# Designing a minibinder against a Sphingomonas DUF3168 protein

The target is a DUF3168 domain-containing protein from Sphingomonas.

Target sequence: MIEAKLTSLLRTVCPSVFPVNAPQGVKAPFVIYSRVSTTRLRDFDGPTGNAMPTFRVDVYALDFDLARSLASSIRKKLDGYSDDTLDDCQLVNEQDLSDLTNNVALTRINLEFKVSHKE

Starting binder: SEEIEEMREKYIAWAEGNIEDFKEEFGDKEGTDRLRKILDELKNSDFKTEQELYKVMRKVLEILDAKN

Here is the predicted structure of the unmutated complex.
Amino acid sequence: MIEAKLTSLLRTVCPSVFPVNAPQGVKAPFVIYSRVSTTRLRDFDGPTGNAMPTFRVDVYALDFDLARSLASSIRKKLDGYSDDTLDDCQLVNEQDLSDLTNNVALTRINLEFKVSHKE
Amino acid sequence: SEEIEEMREKYIAWAEGNIEDFKEEFGDKEGTDRLRKILDELKNSDFKTEQELYKVMRKVLEILDAKN
């Protein structure tokens, strides 16, 4: 499963990795990933079984330098990554953000990866 | 505090849980050596505040990102 592989890779650089939303009470730093969209490939004979999901990977930390270090490590781990599960993983966007969520100001860095794989 | 020690234990368990991924990425010897260095930082650092923990984690990431 592509999501399981993505989780495994992200967990090599951060102890707290979650899909979609952080569980209640999770302390920074943490990483959230979610699928934003999926393009399924077709040819003249119909669907090829190949897909190109785009994933958002958000790094949250109270310390800006830690957030940037985490984002750098994630970029180095994922950009250009391939194995038997993933044909390709390409960084397509990186953006520094600040986020004020429920009384806590967190540094957020967003990375977007386009992933190619066979379904 | 109890909270800082809980975070230390969580981070140690996390690092130990990555040994097979470290070996796959860096090779058996180098992956094991990087884990040892990371564990040394987590176990021996006298961090008592979140700011000190953040500094330790940046050092851990430097160990992971180091060239062979």

All structures and outcomes here are computed predictions, untested by experiment.

## Around the target's Thr12 and Pro15

Round 1 puts glutamate in place of Asp21 and phenylalanine in place of Tyr54. In binder helix 1, Asp21 hydrogen-bonds to target Ser8 and rests on Thr12; in helix 3, Tyr54 covers target Leu62, Asp63 and Leu66. Predicted affinity stands far below that of the starting design, which remains the incumbent, the best so far. No reliable pose emerges. The longer acid or the missing hydroxyl could be responsible.

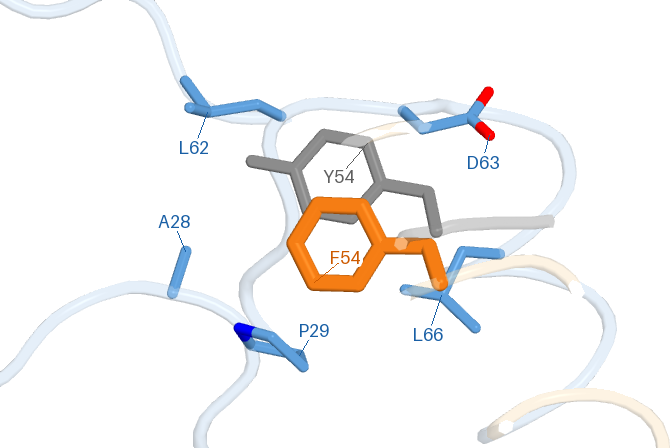
Phenylalanine in place of Tyr54, overlaid on the incumbent's pose near target Leu62, Asp63 and Leu66, with the old side chain gray, the new orange and target residues blue. The close-ups each come from a single predicted structure, whose polar contacts are dashed; the text counts only contacts that most of the models share.

Round 2 pairs lysine in place of Asn18 with glutamate in place of Asp21. Asn18 hydrogen-bonds to the backbone of target Arg11 and, like Asp21, touches Thr12. With these substitutions, binding is predicted to weaken sharply. The model cannot place the binder with confidence. Lysine may mimic the short amide poorly, although Glu21 is again a suspect.

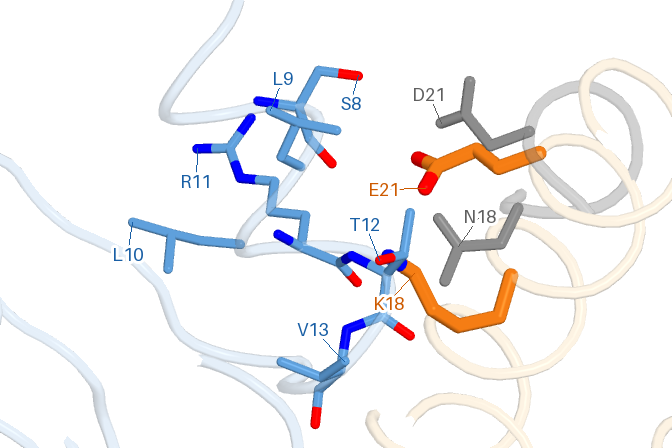
Lys18 and Glu21 overlaid on the incumbent's pose beside target Ser8, Arg11 and Thr12.

Round 3 places asparagine, isoleucine, tyrosine and valine at Lys10, Tyr11, Trp14 and Glu50, respectively. Lys10 hydrogen-bonds to target Ser16, Tyr11 lies on Pro15, and Glu50 grazes Leu62. Trp14 covers target Val13, Cys14 and Pro15 and hydrogen-bonds to the backbone of Arg11 and Cys14. The set likely disfavors complex formation strongly. Docking becomes uncertain, plausibly because tyrosine cannot reproduce the indole's breadth and bonding geometry.

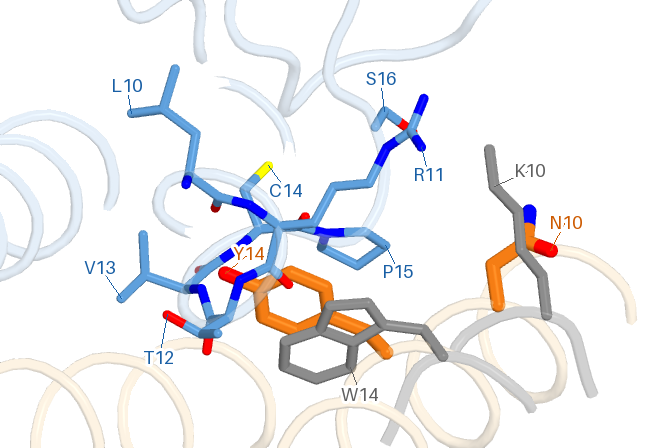
Tyr14 and Asn10 overlaid on the incumbent's pose along target Arg11 to Ser16.

Round 4 tries phenylalanine in place of Tyr11, which lies on target Pro15, and isoleucine in place of Leu64, which brushes target Thr12 and Val13. Predicted affinity stands above the incumbent's, and both substitutions are carried forward. Phe11 keeps the contact with Pro15, while Ile64 settles against Val13. Ring-on-proline packing needs no hydroxyl, and the branched isoleucine may fit more snugly, but their contributions cannot be separated.

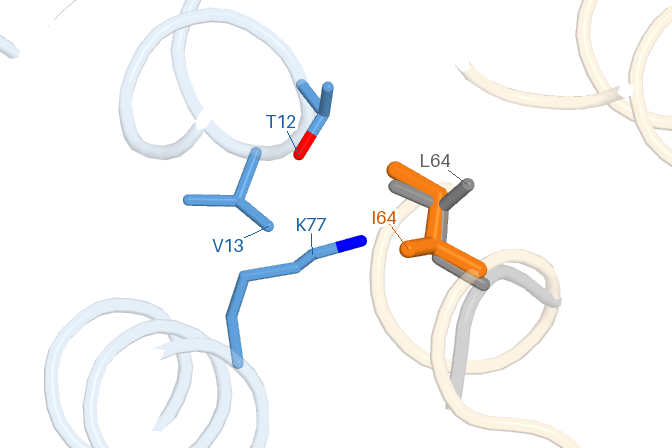
Isoleucine in place of Leu64, with target Thr12, Val13 and Lys77.

## Helix 3 and the target's Leu66

Round 5 places tyrosine, histidine, valine and tryptophan at Lys10, Phe22, Met57 and Leu61, respectively. Lys10 bonds to target Ser16, Phe22 skims Thr12, Met57 meets Leu66, and Leu61 nestles against Val13, Ser69 and Leu70. If these are introduced, binding is expected to weaken greatly. No dependable pose remains. Tryptophan may overfill the space that leucine occupies, while valine may fall short of Leu66.

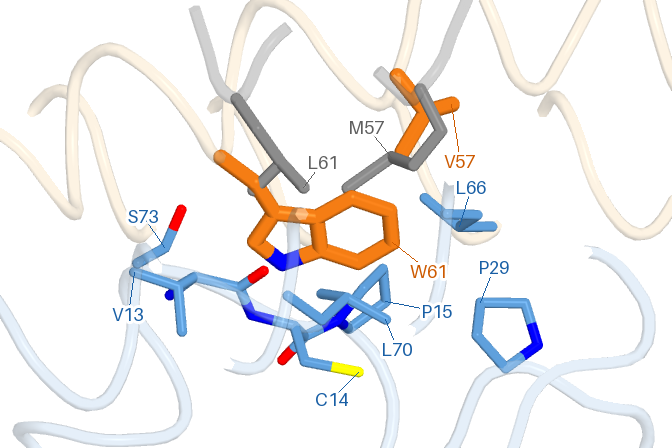
Trp61 and Val57 overlaid on the incumbent's pose near target Val13, Leu66 and Leu70.

Round 6 uses isoleucine in place of Leu53 and lysine in place of Arg58. Leu53 has no lasting target contact; Arg58 lies on target Asp65 and Leu66 and forms a salt bridge with that aspartate. The pair likely disfavors complex formation strongly. The binder's position becomes uncertain. Isoleucine, branched near the backbone, might disturb helix 3, or lysine might fit poorly among these neighbors.

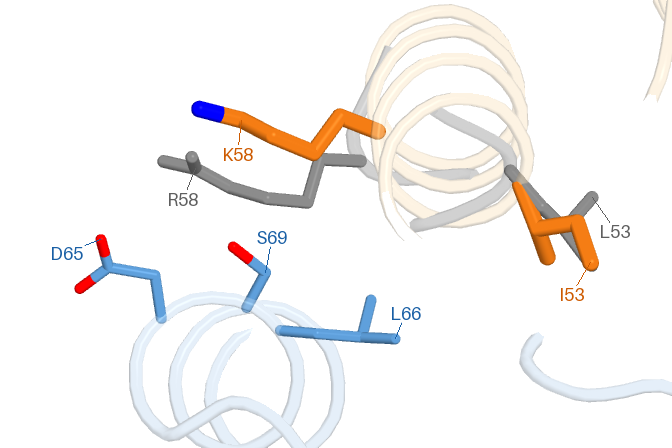
Lys58 and Ile53, with target Asp65, Leu66 and Ser69.

Round 7 again puts lysine in place of Arg58, now with alanine in place of Tyr54, the ring over target Leu62, Asp63 and Leu66. Predicted affinity stands above the incumbent's, and both substitutions stay. Ala54 touches target Asp63 and Leu66, and binder Glu50 now rests on Leu62. Lys58 still lies on target Asp65 and Leu66, but its salt bridge goes to Asp63. Removing the ring may open access to that acid, which would explain why lysine fares differently here.

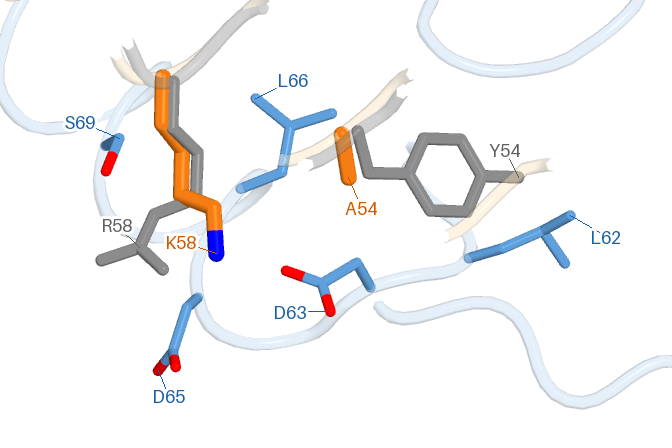
Lys58 and Ala54, with target Leu62, Asp63, Asp65 and Leu66.

Round 8 places leucine, lysine, arginine and lysine at Asp21, Glu25, Lys58 and Leu61, respectively. Asp21 touches target Thr12, Glu25 pairs with Lys77, Lys58 pairs with Asp63, and Leu61 contacts Val13, Ser69 and Leu70. With these changes, binding is predicted to weaken severely. The model finds no convincing pose. Lys25 would face a like charge, and Lys61 would bring a charge into a largely nonpolar patch.

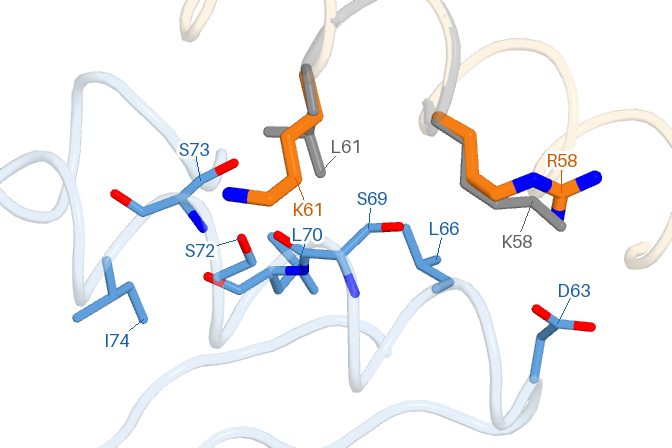
Lys61 and Arg58 overlaid on the incumbent's pose near target Asp63, Leu66 and Leu70.

## Where the binder meets the target's Val13 to Pro15

Round 9 places methionine, glutamine, leucine and tyrosine at Trp14, Asp21, Phe22 and Glu25, respectively. Trp14 covers target Val13 to Pro15, Asp21 and Phe22 lie by Thr12, and Glu25 pairs with Lys77. The combination likely disfavors complex formation heavily. No trustworthy pose results. Methionine lacks the indole's hydrogen-bond donor and tyrosine cannot keep the salt bridge, so either loss could matter.

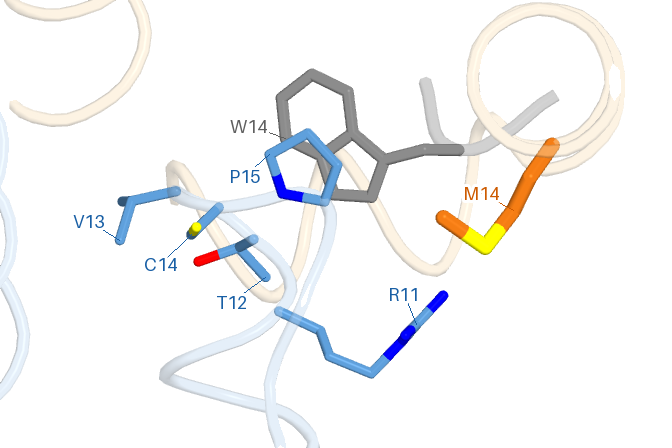
Methionine in place of Trp14, overlaid on the incumbent's pose along target Arg11 to Pro15.

Round 10 has arginine in place of Gln51, which makes no steady target contact, and leucine in place of Met57, which meets target Leu66. Predicted affinity stands far below the incumbent's. Docking is again unresolved. Methionine's slender, flexible chain may fit where branched ones do not, consistent with round 5, though Arg51 could also contribute.

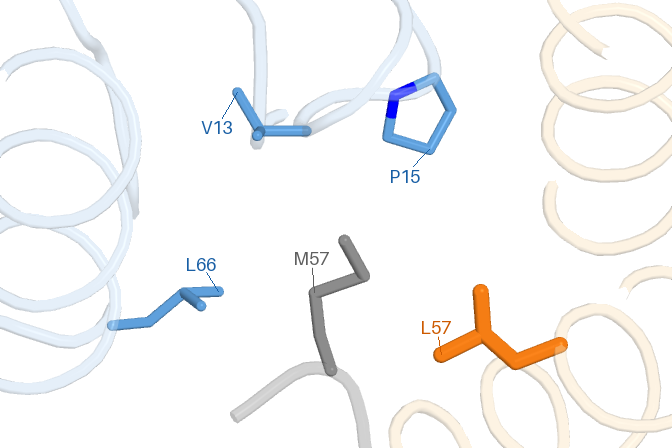
Leucine in place of Met57, overlaid on the incumbent's pose near target Val13, Pro15 and Leu66.

## The rim and the surfaces beyond it

Round 11 places glutamine, serine, alanine and lysine at Met7, Lys10, Asp21 and Asp46, respectively. Met7 grazes target Ala28, Lys10 bonds to Ser16, Asp21 touches Thr12, and Asp46 sits in a loop without steady target contact. If these are introduced, binding is expected to improve, and all four are carried forward.

Gln7 hydrogen-bonds to the backbone of target Ala28. Ser10 and Lys46 make no lasting contact, and Ala21 only skims Thr12. Binder Asn18 now packs against target Thr12, and binder Met57 against Pro15. An amide suits exposed loop backbone, so Gln7 is a plausible contributor, though it is not tested alone.

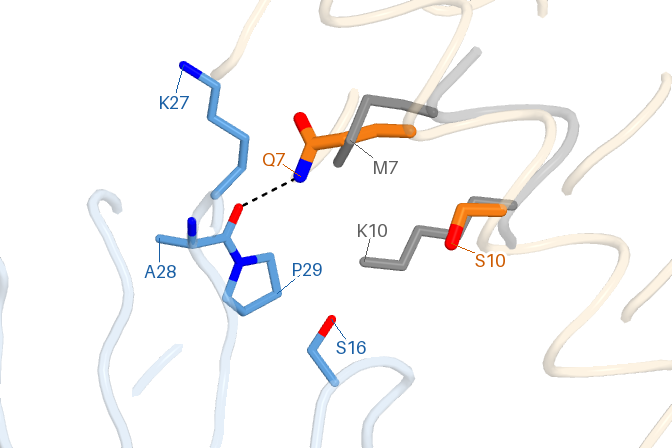
Gln7 and Ser10, with target Ser16, Lys27, Ala28 and Pro29.

Round 12 introduces glutamate in place of Lys23 and proline in place of Ile38, in helices 1 and 2. Neither original residue steadily touches the target. The pair likely disfavors complex formation strongly. No clear pose forms, and contacts do not explain why. Proline lacks the backbone NH that a helix needs and may disrupt the binder's fold.

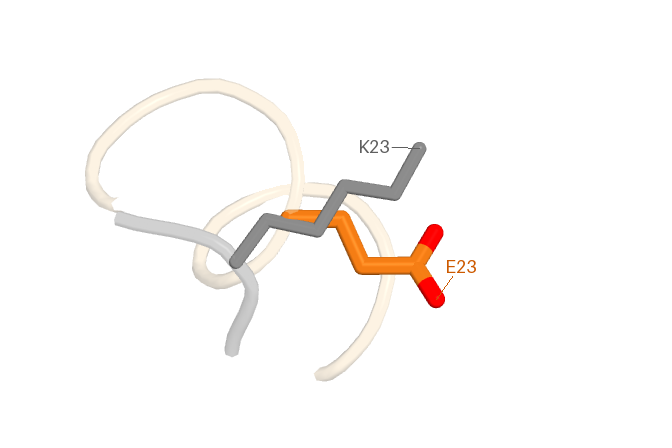
Glutamate in place of Lys23, overlaid on the incumbent's pose, with no target residue near enough to draw.

## From the target's Ser73 across to Lys27

Round 13 places glutamate, aspartate, glutamine and serine at Ala21, Glu25, Ala54 and Asp65, respectively. Ala21 skims target Thr12, Glu25 pairs with Lys77, Ala54 touches Asp63 and Leu66, and binder Asp65 hydrogen-bonds to Ser73. Predicted affinity stands far below the incumbent's. The binder has no assured placement. The shorter Asp25 and Ser65 may miss their partners, and Glu21 has now appeared only in designs that fare badly.

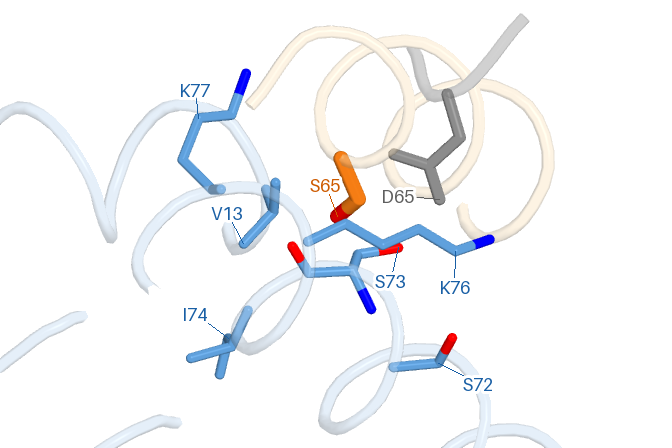
Serine in place of binder Asp65, overlaid on the incumbent's pose near target Ser73, Lys76 and Lys77.

Round 14 tries glutamate in place of Ala54, beside target Asp63 and Leu66, and leucine in place of binder Asp65, the partner of target Ser73. With this pair, binding is predicted to weaken greatly.

Glu54 reaches target Ala28, Pro29, Ala61, Leu62 and Leu66 and bonds to the backbone of Leu62 and Asp63. Leu65 touches Ser73 but cannot hydrogen-bond through its side chain. Binder Ile4 and Glu50 meet target Lys27, and Gln7 switches its bond from Ala28 to Lys27. Meanwhile, Trp14 loses its packing on target Val13 and its bond to Cys14. The new contacts seem to come at the expense of central ones.

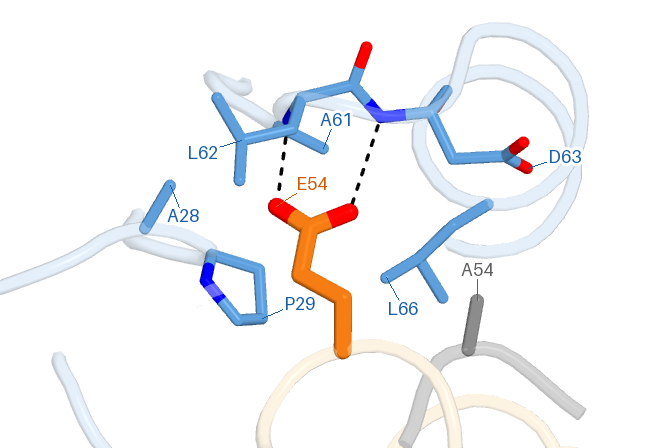
Glutamate in place of Ala54, with target Ala28, Pro29, Leu62, Asp63 and Leu66.

Round 15 places methionine, leucine, aspartate and serine at Glu3, Phe11, Glu24 and Ala54, respectively. Glu3 forms a salt bridge with target Lys27, Phe11 lies on Pro15, Ala54 touches Asp63 and Leu66, and Glu24 has no steady contact. The set likely disfavors complex formation. Met3 and Leu11 keep their packing partners, but the salt bridge disappears and Ser54 makes only glancing contact. Gln7 and Trp14 lose their bonds to target Ala28 and Cys14, suggesting a looser fit.

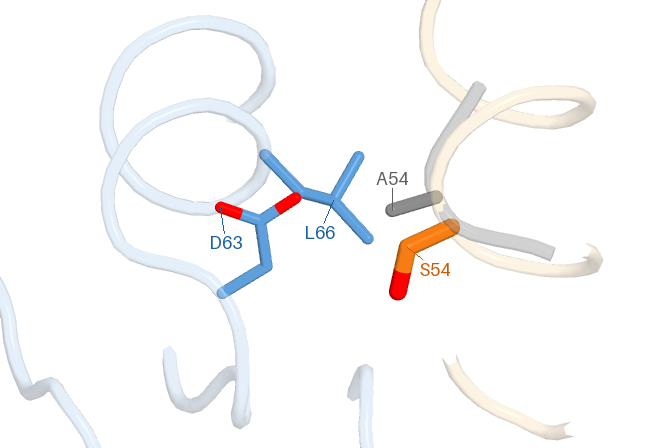
Serine in place of Ala54, with target Asp63 and Leu66.

Round 16 puts arginine in place of Lys58, which pairs with target Asp63, and valine in place of binder Asp65, which bonds to target Ser73. Predicted affinity stands far below the incumbent's. No pose is reliable. Arginine is tolerated in the starting design, so suspicion falls more on valine, which cannot keep the hydrogen bond.

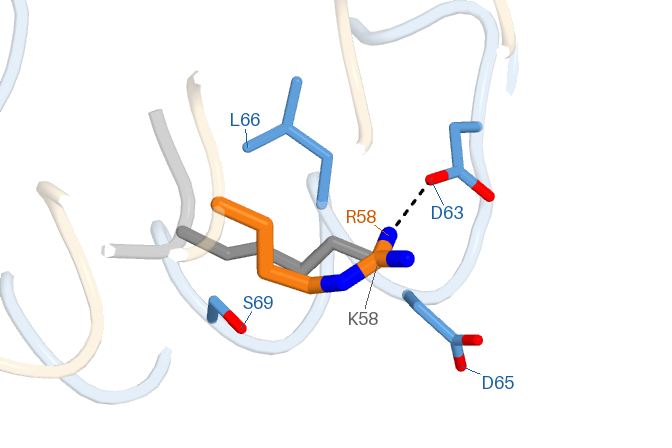
Arginine in place of Lys58, with target Asp63, Asp65, Leu66 and Ser69.

Round 17 uses serine in place of Thr49, a loop residue without steady target contact, and leucine in place of Ile64, which rests on target Val13. If both are introduced, binding is expected to weaken sharply. Docking becomes uncertain. Leucine may loosen the Val13 contact, but the starting design also carries it, so contacts alone do not explain so large a drop.

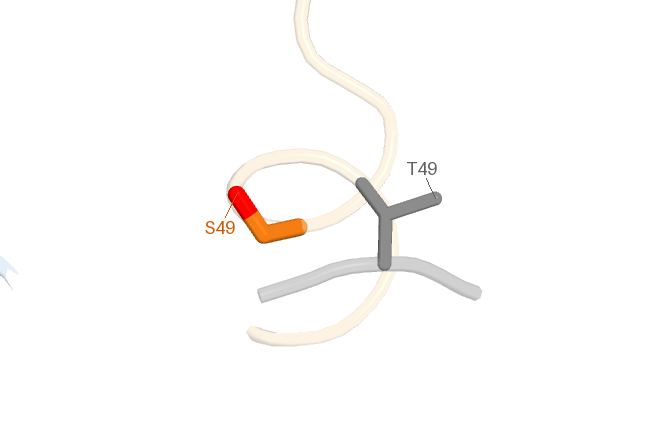
Serine in place of Thr49, overlaid on the incumbent's pose, with no target residue near enough to draw.

Round 18 brings tyrosine in place of Glu3, which pairs with target Lys27, and arginine in place of Glu50, which rests on target Leu62. The pair likely disfavors complex formation strongly. Tyr3 lies on Lys27 and bonds to the backbone of target Ala28, while Arg50 still touches Leu62. The salt bridge is gone, as in round 15, and the added positive charge may sit poorly near Lys27.

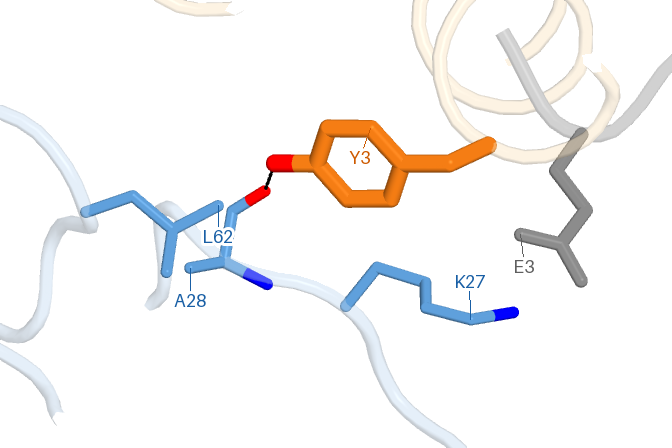
Tyrosine in place of Glu3, with target Lys27, Ala28 and Leu62.

## The interface as a whole

The best design is the incumbent from round 11, predicted to bind far better than the start, with a confidently modelled interface. It carries Gln7, Ser10, Phe11, Ala21, Lys46, Ala54, Lys58 and Ile64.

Final binder: SEEIEEQRESFIAWAEGNIEAFKEEFGDKEGTDRLRKILDELKNSKFKTEQELAKVMKKVLEIIDAKN

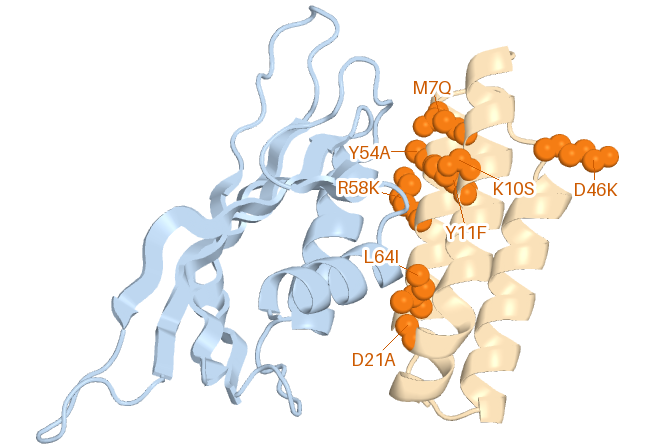
The whole final complex, with the target pale blue, the binder pale orange and side chains that differ from the start as orange spheres.

Because substitutions come in groups, preferences at single positions remain inferences. The predictions favor a nonpolar center on the target's Val13, Pro15, Leu66 and Leu70, supplied by binder Trp14, an aromatic ring at 11, flexible Met57, and aliphatic Leu61 and Ile64. Small Ala54 works together with Lys58, which pairs with target Asp63.

Around that center, they favor glutamates at binder positions 3 and 25 for target Lys27 and Lys77, amides at 7 and 18 for the backbone of target Ala28 and Arg11, and aspartate at 65 for target Ser73. They argue against replacing Trp14, putting bulk or charge at 61, placing glutamate at 21, introducing proline into helix 2, and trading the rim's salt bridges and its Ser73 hydrogen bond for packing alone.